# Tuning a nanobody against a Fusarium cyanovirin-N domain protein

The target is a cyanovirin-N domain-containing protein from the fungus Fusarium. Its binding site combines β-strands with loops that present proline and tryptophan rings.

Target sequence: MMKRIAVFICLLGSTAAAIDRSCVDIKFDSSTNTLSGRCLPYDNSGYLPTALDLDRCFGYDGKELTPDGKNFSDSCNNCRMFTAPDPWWGGKIYWLGCTCDGKAEEATAPIEAAVAHEYVHNENGVLVC

Starting nanobody: EVQLVESGGGLVQPGGSLRLSCAASGRTISTYAMAWYRQAPGKGRELVAGIYSSRYTPYADSVKGRFTISRDNAKNTLYLQMNSLRPEDTAVYYCVAFLVYVDSAGSPEGTLIDYWGQGTLVTVSS

Predicted starting complex, target first:
Amino acid sequence: MMKRIAVFICLLGSTAAAIDRSCVDIKFDSSTNTLSGRCLPYDNSGYLPTALDLDRCFGYDGKELTPDGKNFSDSCNNCRMFTAPDPWWGGKIYWLGCTCDGKAEEATAPIEAAVAHEYVHNENGVLVC
Amino acid sequence: EVQLVESGGGLVQPGGSLRLSCAASGRTISTYAMAWYRQAPGKGRELVAGIYSSRYTPYADSVKGRFTISRDNAKNTLYLQMNSLRPEDTAVYYCVAFLVYVDSAGSPEGTLIDYWGQGTLVTVSS
Repeated sequence: MMKRIAVFICLLGSTAAAIDRSCVDIKFDSSTNTLSGRCLPYDNSGYLPTALDLDRCFGYDGKELTPDGKNFSDSCNNCRMFTAPDPWWGGKIYWLGCTCDGKAEEATAPIEAAVAHEYVHNENGVLVC
Repeated sequence: EVQLVESGGGLVQPGGSLRLSCAASGRTISTYAMAWYRQAPGKGRELVAGIYSSRYTPYADSVKGRFTISRDNAKNTLYLQMNSLRPEDTAVYYCVAFLVYVDSAGSPEGTLIDYWGQGTLVTVSS
């Protein structure tokens, strides 16, 4: 069941490759808020090193970490990466979590915008948003 | 913390159309993965359509080409447009939102939490 759905969606989507399926050695550096790893290009020639400053991908609006925003680190610190299950396809989704505006509850957002691979993703061996 | 209220169900003839709505409150739906599930009598719940973004919307094979999921973030509302309805589409339709919960800072894995509406009944019968 899940295999059929995953195959169908990958074949029909205009999405770039999912991080958890096309990249290895994914790491997050909390001192620079940088996501890094080694990702496959379209021709599958081998994993290429790549890094992405997440301040270019997320902002903070006073309540939430916001995709398509910028400079979340102006309000947020003690950031980390964690994972959670993909509800449809199996595998995992990478998440960003930070302490923002001194609030006790961590602000969180999906790095990958779920399995849709639509936000931070592997574009031909390069992590982009 | 998230409340979901479905509407738009009813009785419709085969070949007809319905539009389901799911109003969300408590949090903005732009940060959630959302879906429509359905449950026919005597069967388990099954995914009908999901949405992570306007460009990534998986559909069950049985509804592809007939159903369209969409989201209006300004209205905090999820929709399911159902066309060319068939008797086998008869089910209770549920709006679902997925949220990740982390019970402490530093946890390497989050827990997926699903919020469900009460459901809206769709009956397709001549």

Numbering is sequential along each chain, not by an antibody scheme. At the start, the binder's framework and its second recognition loop, CDR2, meet target Trp88, while CDR3 covers target Phe82, Pro85, Pro87 and Trp95 and pairs with the backbone of target Thr83. Every structure here, and every rise, fall or tie in affinity, is computed rather than measured.

## 1. Y52M, G110Q

Once Y52M and G110Q are in the sequence, affinity is predicted to be lower. Binder Tyr52 rests against target Trp88, Ala114 and Val115, and binder Gly110 hydrogen-bonds to target Thr83, backbone to backbone. The candidate cannot be placed reliably, perhaps because it loses a ring or crowds that pairing. The start remains the running best.

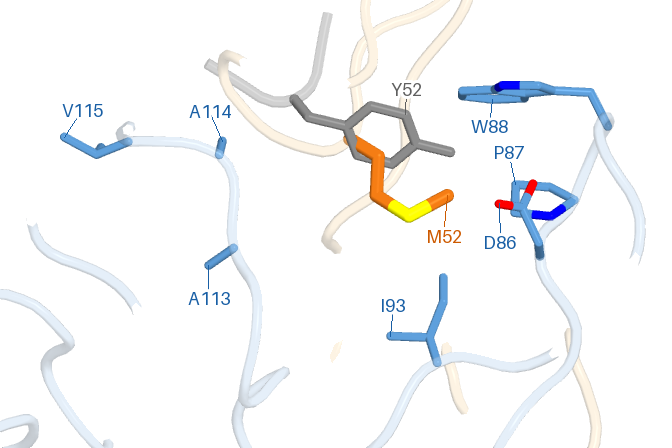
Y52M near target Trp88, Ala114 and Val115, with the old side chain gray, the new one orange and target residues blue. The close-ups each come from a single predicted structure, whose polar contacts are dashed; the text goes by what most predictions agree on, which may be fewer bonds.

## 2. T31S, M34L, F98K, L112M

Of the running best and the T31S, M34L, F98K, L112M variant, the better predicted binder is the variant. Binder Lys98 keeps phenylalanine's contacts with target Pro87 and Trp88 and adds a hydrogen bond to that proline's backbone, which a phenyl ring cannot offer. Binder Met112 still covers target Pro85 and Pro87 but also reaches Trp95. Binder Ser31 and Leu34 only graze the target.

The pose shifts, and binder Tyr52 bonds to the backbone of target Thr108. No mutation is tested alone, and all four carry forward.

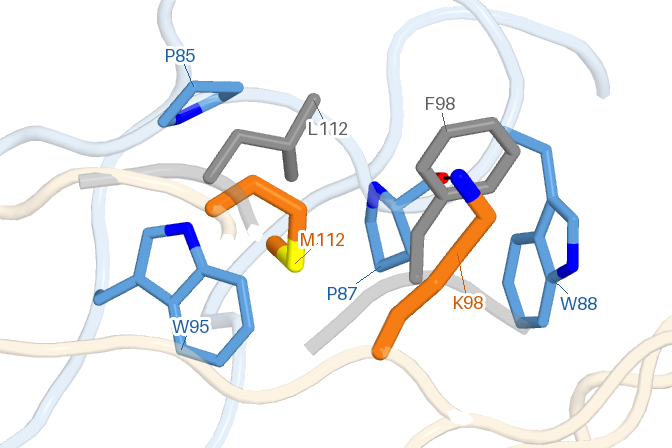
L112M and F98K beside target Pro85, Pro87, Trp88 and Trp95.

## 3. A33I, S54N, R55G, G106N

It would seem that A33I, S54N, R55G and G106N leave modelled affinity lower. In the running best, binder Ala33 meets target Pro87 and Trp88, binder Ser54 and Arg55 engage target Asp68, and binder Gly106 skims target Arg80. A loosened hold on the aspartate is plausible, but the candidate's position is too uncertain to tell.

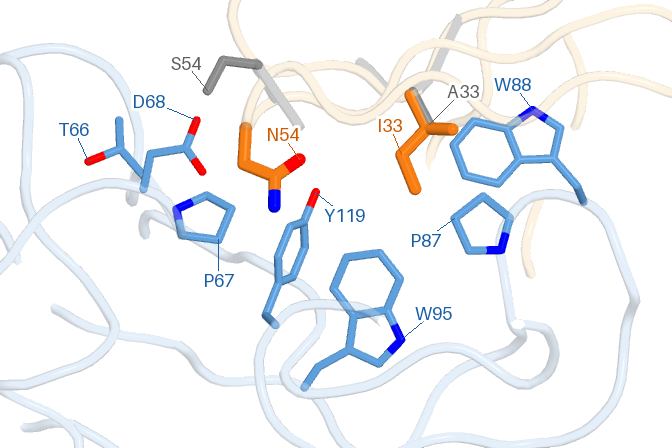
S54N and A33I, overlaid on the earlier pose, near target Asp68, Pro87 and Trp88.

## 4. A33I, R55G, G106N, S107A

With A33I, R55G, G106N and S107A in place, affinity is expected to fall. The binder moves, and its Ile33 touches target Trp88 but not Pro87. Binder positions 55, 106 and 107 let go of target Asp68 and Arg80. A new salt bridge from binder Arg27 to target Glu64 apparently fails to compensate.

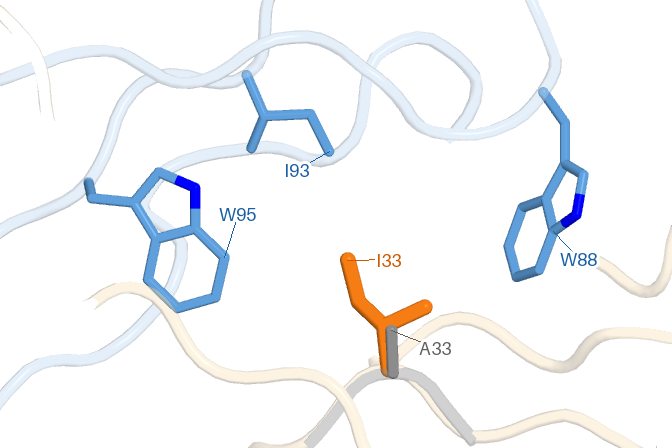
A33I near target Trp88, Ile93 and Trp95, with the old binder overlaid on the new pose.

## 5. G50I, S53L, P108L, E109Q

Between the running best and the G50I, S53L, P108L, E109Q variant, prediction favors the running best. There, binder Ser53 meets target Pro67, binder Pro108 pairs with target Thr83, and binder Glu109 forms a salt bridge with target Lys92. The candidate finds no dependable pose; removing both proline's rigidity and glutamate's charge may unsettle CDR3.

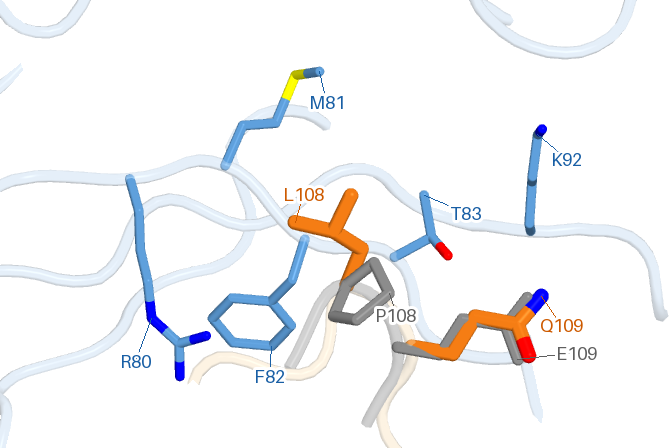
P108L and E109Q beside target Phe82, Thr83 and Lys92.

## 6. S30F, L34F

S30F and L34F appear to leave predicted affinity about where it was. Binder position 30 gives up faint contact with target Lys63 and Glu64, while binder position 34 still just brushes target Trp88. Neither ring gains real packing, and hydrogen bonds to target Thr108 and Asp68 lapse without evident cost. The running best stays.

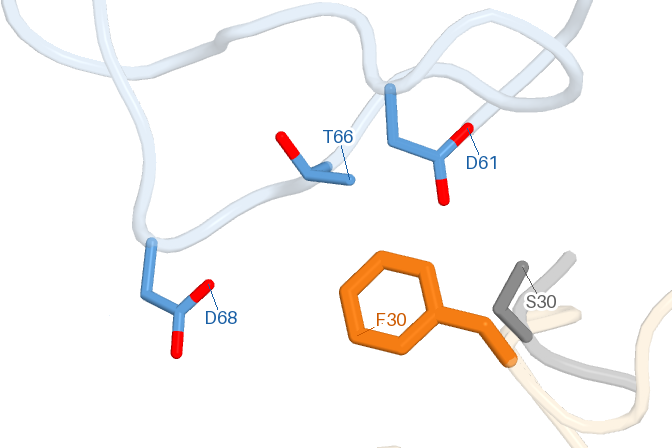
S30F near target Asp61, Thr66 and Asp68, with the old binder overlaid on the new pose.

## 7. S53D, S54I, Y56V, G110L

Once S53D, S54I, Y56V and G110L are introduced, computed affinity is far lower. No trustworthy pose emerges. Isoleucine lacks the hydroxyl of binder Ser54, a hydrogen-bond partner of target Asp68, and valine lacks the ring of binder Tyr56, which lies against target Trp88 and Tyr119. The binder's glycine beside target Thr83 is also gone.

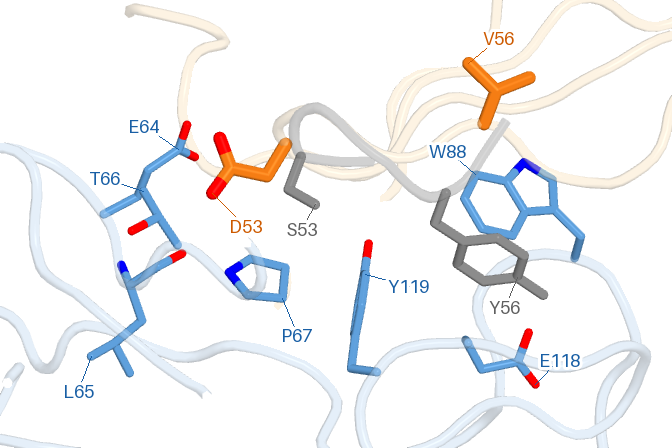
Y56V and S53D, overlaid on the earlier pose, near target Pro67, Trp88 and Tyr119.

## 8. S30N, Y52T, G110F, M112W

Of the running best and the S30N, Y52T, G110F, M112W variant, the running best is predicted to bind far better. Binder Tyr52, which meets target Thr108, Ala109 and Pro110, shrinks, while large rings replace the residues adjoining target Thr83 and Pro85. Lost packing and crowding are both possible, since the candidate's placement is unresolved.

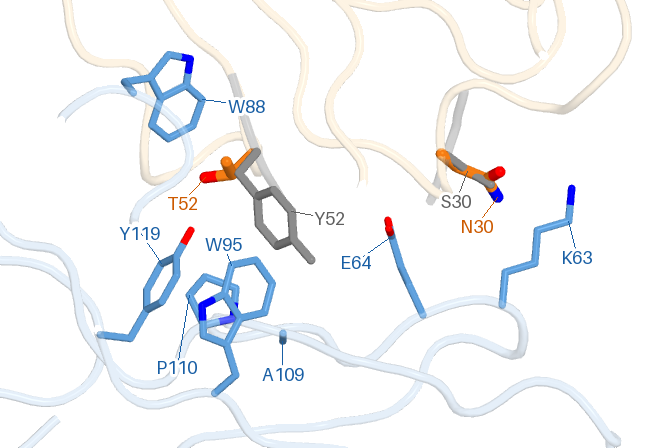
Y52T and S30N, overlaid on the earlier pose, near target Glu64, Ala109 and Pro110.

## 9. L34V, G50N, I51V, G110K

It would seem that L34V, G50N, I51V and G110K leave predicted affinity far lower. The first three binder positions previously only skim target Trp88, whereas binder Gly110 pairs with target Thr83. Again a candidate lacking this glycine has no clear pose, suggesting little room for a side chain, though the other mutations may contribute.

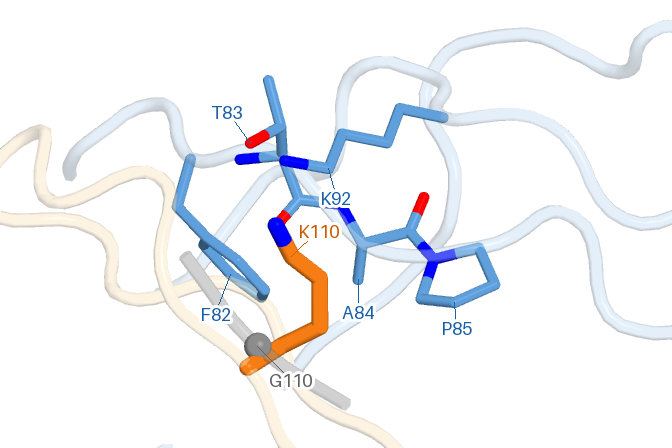
G110K, overlaid on the earlier pose, near target Thr83, Pro85 and Lys92.

## 10. S53H, A105P

With S53H and A105P in the sequence, affinity is predicted to rise. Binder His53 retains serine's contact with target Pro67 and adds hydrogen bonds to target Glu64 and the Leu65 backbone, although binder Ser54 loses its bond to target Asp68. The longer polar side chain seems suited to this acidic edge. Binder position 105 makes no lasting contact before or after, but proline could stiffen the loop. Both mutations carry forward.

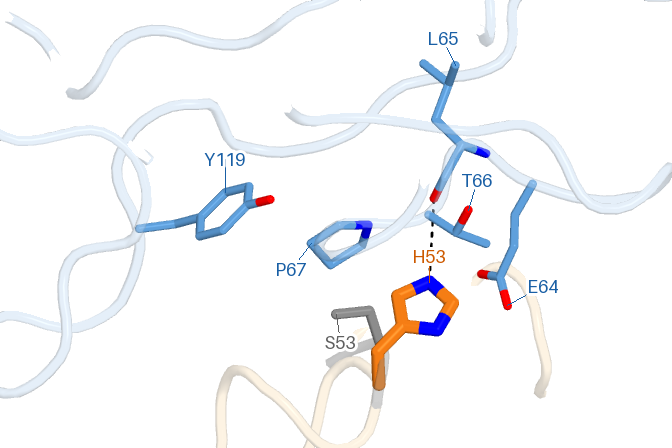
S53H beside target Glu64, Leu65 and Pro67.

## 11. S31G, L34T, I51V, Y52W

Between the running best and the S31G, L34T, I51V, Y52W variant, the stronger modelled binder is the running best. Binder Trp52 lies against target Pro87, Trp88 and Trp95 but gives up tyrosine's bond to the target Thr108 backbone. Binder His53 also loses its bond to target Leu65. The other mutated positions hardly reach the target, so the larger ring may be disturbing CDR2.

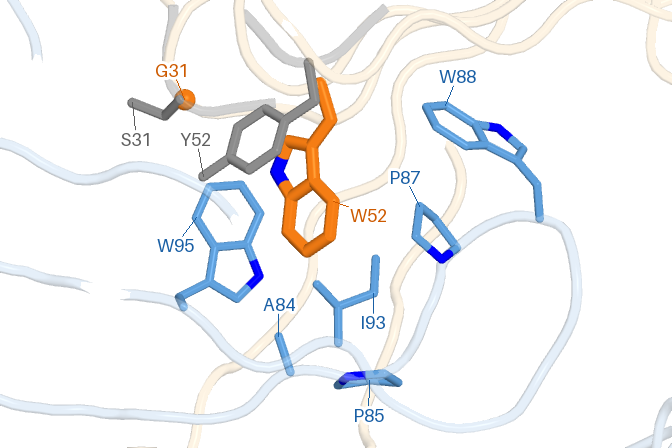
Y52W and S31G with target Pro87, Trp88 and Trp95, the old binder overlaid on the new pose.

## 12. Y52K, K98R, S107Y, G110N

Y52K, K98R, S107Y and G110N appear to leave computed affinity far lower. The replaced residues hydrogen-bond to target Thr108, Pro87, Arg80 and Thr83, respectively. With so many anchors altered and no credible pose, the loss cannot be assigned to one.

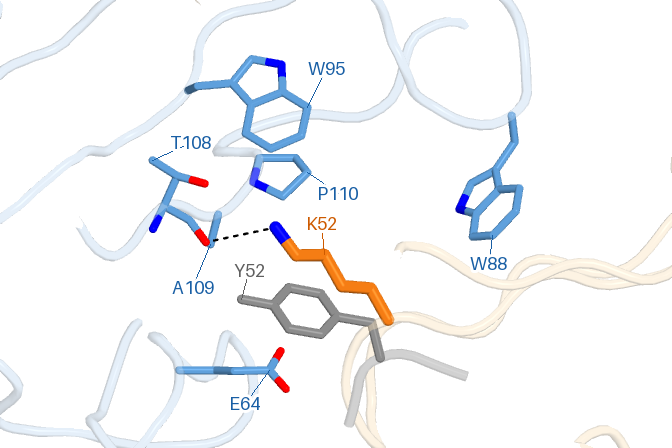
Y52K near target Trp88, Thr108 and Pro110.

## 13. V100Y, S107D

Once V100Y and S107D are present, affinity is expected to drop steeply. Binder Val100 fits among target Phe82, Trp95 and Thr108, where tyrosine may be too large. Binder Ser107 bonds to target Arg80 through its own backbone, so an added negative charge need not help. The candidate cannot be positioned well enough to check either idea.

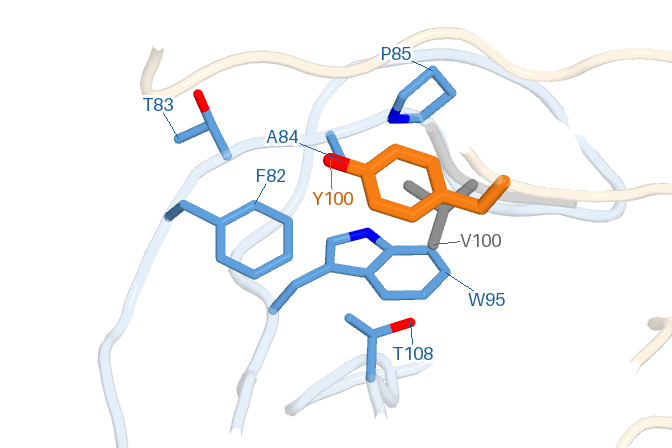
V100Y among target Phe82, Trp95 and Thr108.

## 14. S30Q, S31R, G50R, K98F

Of the running best and the S30Q, S31R, G50R, K98F variant, the better predicted binder is the running best. Marginal positions do gain contacts: binder Gln30 bonds to target Asp61, binder Arg31 forms a salt bridge with target Glu64, and binder Arg50 meets target Trp88 and Trp89. However, the pose shifts, and the bonds to the backbones of target Pro87 and Leu65, from binder positions 98 and 53, disappear. These losses may outweigh the gains.

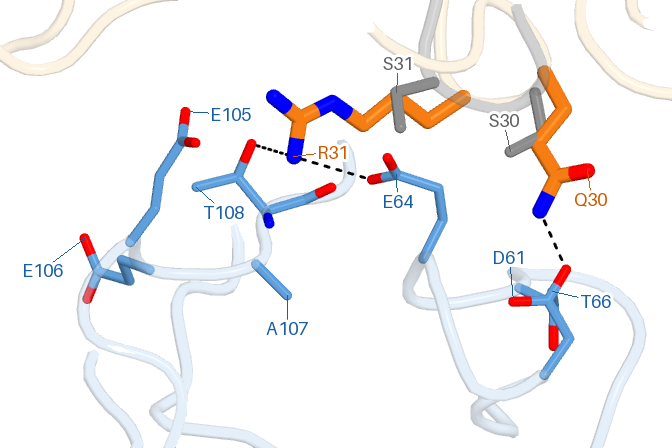
S31R and S30Q near target Asp61 and Glu64, with the old binder overlaid on the new pose.

## 15. I29F, H53S, R55G, G106D

It would seem that I29F, H53S, R55G and G106D leave modelled affinity lower. The pose shifts, binder Ser53 lacks histidine's bonds to target Glu64 and Leu65, and binder Gly55 forfeits arginine's salt bridge to target Asp68. Binder Phe29 and Asp106 offer little or no contact. Release of the acidic edge is a likely cause.

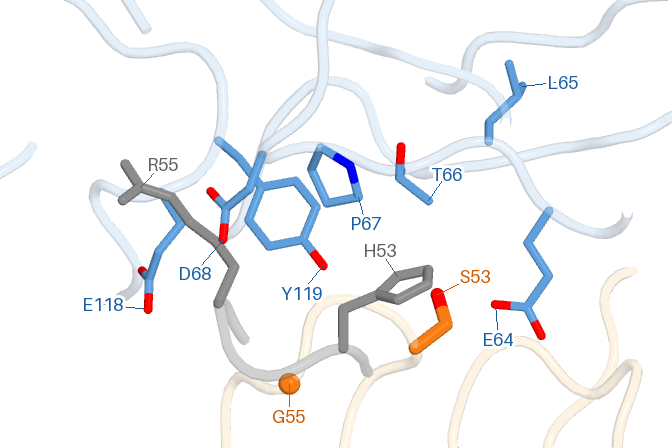
H53S and R55G near target Glu64, Leu65 and Asp68.

## 16. K98I, G106E, E109D, M112L

With K98I, G106E, E109D and M112L in place, predicted affinity is far lower. Binder Ile98 touches target Pro87 without the hydrogen bond and leaves target Trp88, while binder Leu112 no longer reaches target Trp95. Binder Glu106 has no stable partner. Binder Asp109 keeps the bridge to target Lys92 and adds a bond to Thr83, so K98I and M112L are the likelier causes.

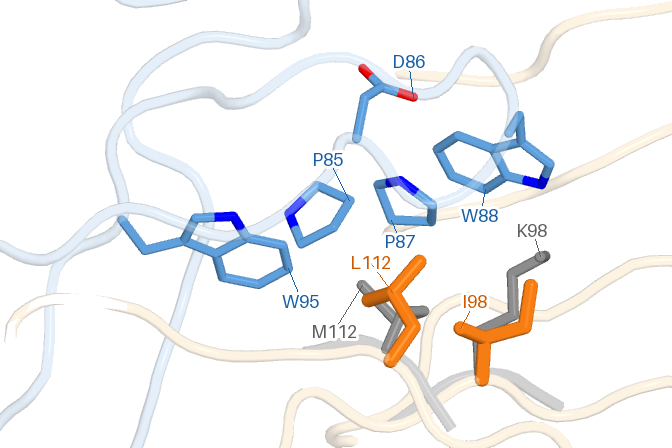
M112L and K98I beside target Pro85, Pro87, Trp88 and Trp95.

## 17. A33I, S54N, Y56P, D103E

Between the running best and the A33I, S54N, Y56P, D103E variant, prediction favors the variant. Binder Ile33 extends alanine's contacts with target Pro87 and Trp88 to Trp95 and Pro110, and binder Tyr32 gains a bond to target Asp61. Binder Pro56 surrenders tyrosine's packing, binder His53 loses its bond to target Leu65, and binder positions 54 and 103 remain unengaged.

Isoleucine plausibly fills a hydrophobic gap, but candidates 3 and 4 also contain it, so any benefit depends on context. All four mutations carry forward.

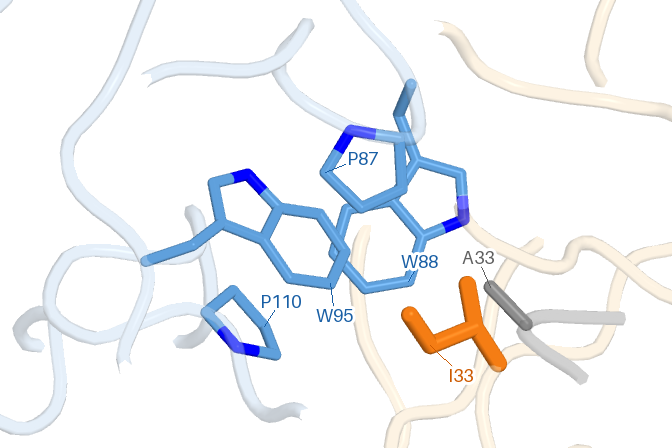
A33I among target Pro87, Trp88, Trp95 and Pro110.

## 18. G50N, I51V, H53I, T57R

G50N, I51V, H53I and T57R appear to leave predicted affinity far lower. Beforehand, binder Gly50 and Ile51 brush target Trp88, binder His53 meets target Thr66 and Pro67, and binder Thr57 meets target Val115. Added bulk and charge may disrupt CDR2, but there is no reliable pose to show how.

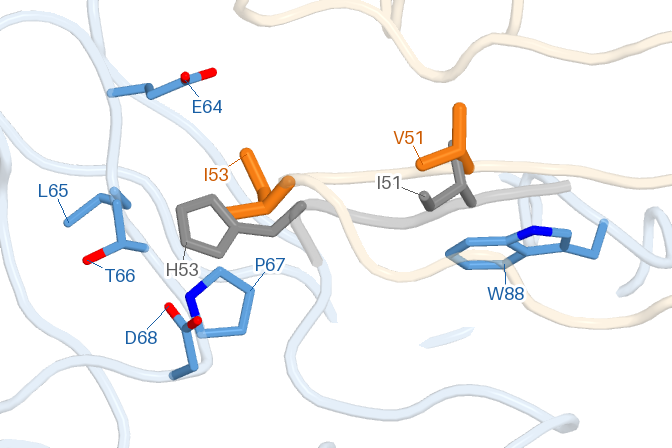
H53I and I51V near target Thr66, Pro67 and Trp88.

## What the target wants

The overall best is candidate 17, predicted to bind far better than the start. It carries T31S, A33I, M34L, S53H, S54N, Y56P, F98K, D103E, A105P and L112M.

Final nanobody: EVQLVESGGGLVQPGGSLRLSCAASGRTISSYILAWYRQAPGKGRELVAGIYHNRPTPYADSVKGRFTISRDNAKNTLYLQMNSLRPEDTAVYYCVAKLVYVESPGSPEGTMIDYWGQGTLVTVSS

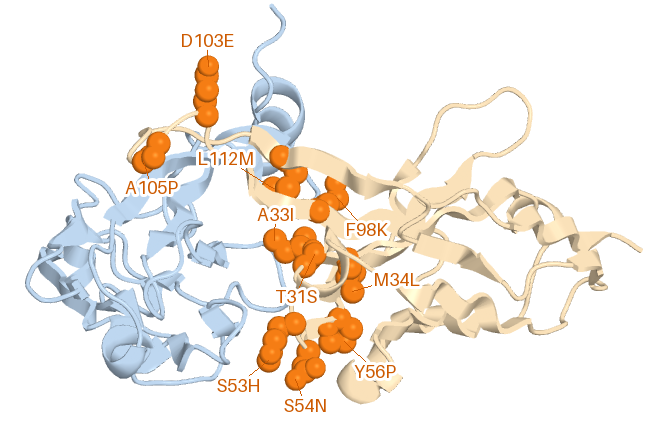
The final complex, with the target pale blue, the binder pale orange and side chains that differ from the start as orange spheres.

Because mutations arrive in groups, individual preferences are inferences. The predictions favor covering the target's Pro87, Trp88 and Trp95 patch with the binder's nonaromatic, hydrophobic Ile33, Val100 and Met112, plus Lys98, which both packs and donates a hydrogen bond. Along the target's acidic edge, from Asp61 to Asp68, they favor large polar or positive side chains at binder Tyr32, His53 and Arg55, with Tyr52 packing nearby.

They also favor preserving binder Ser107, Pro108, Glu109 and Gly110, which hold target Arg80 and Thr83 through backbone bonds and target Lys92 through charge. The changes to avoid are a side chain at binder position 110, a large ring at 100, added bulk at 50, and removal of the binder's Tyr52, Arg55 or Lys98.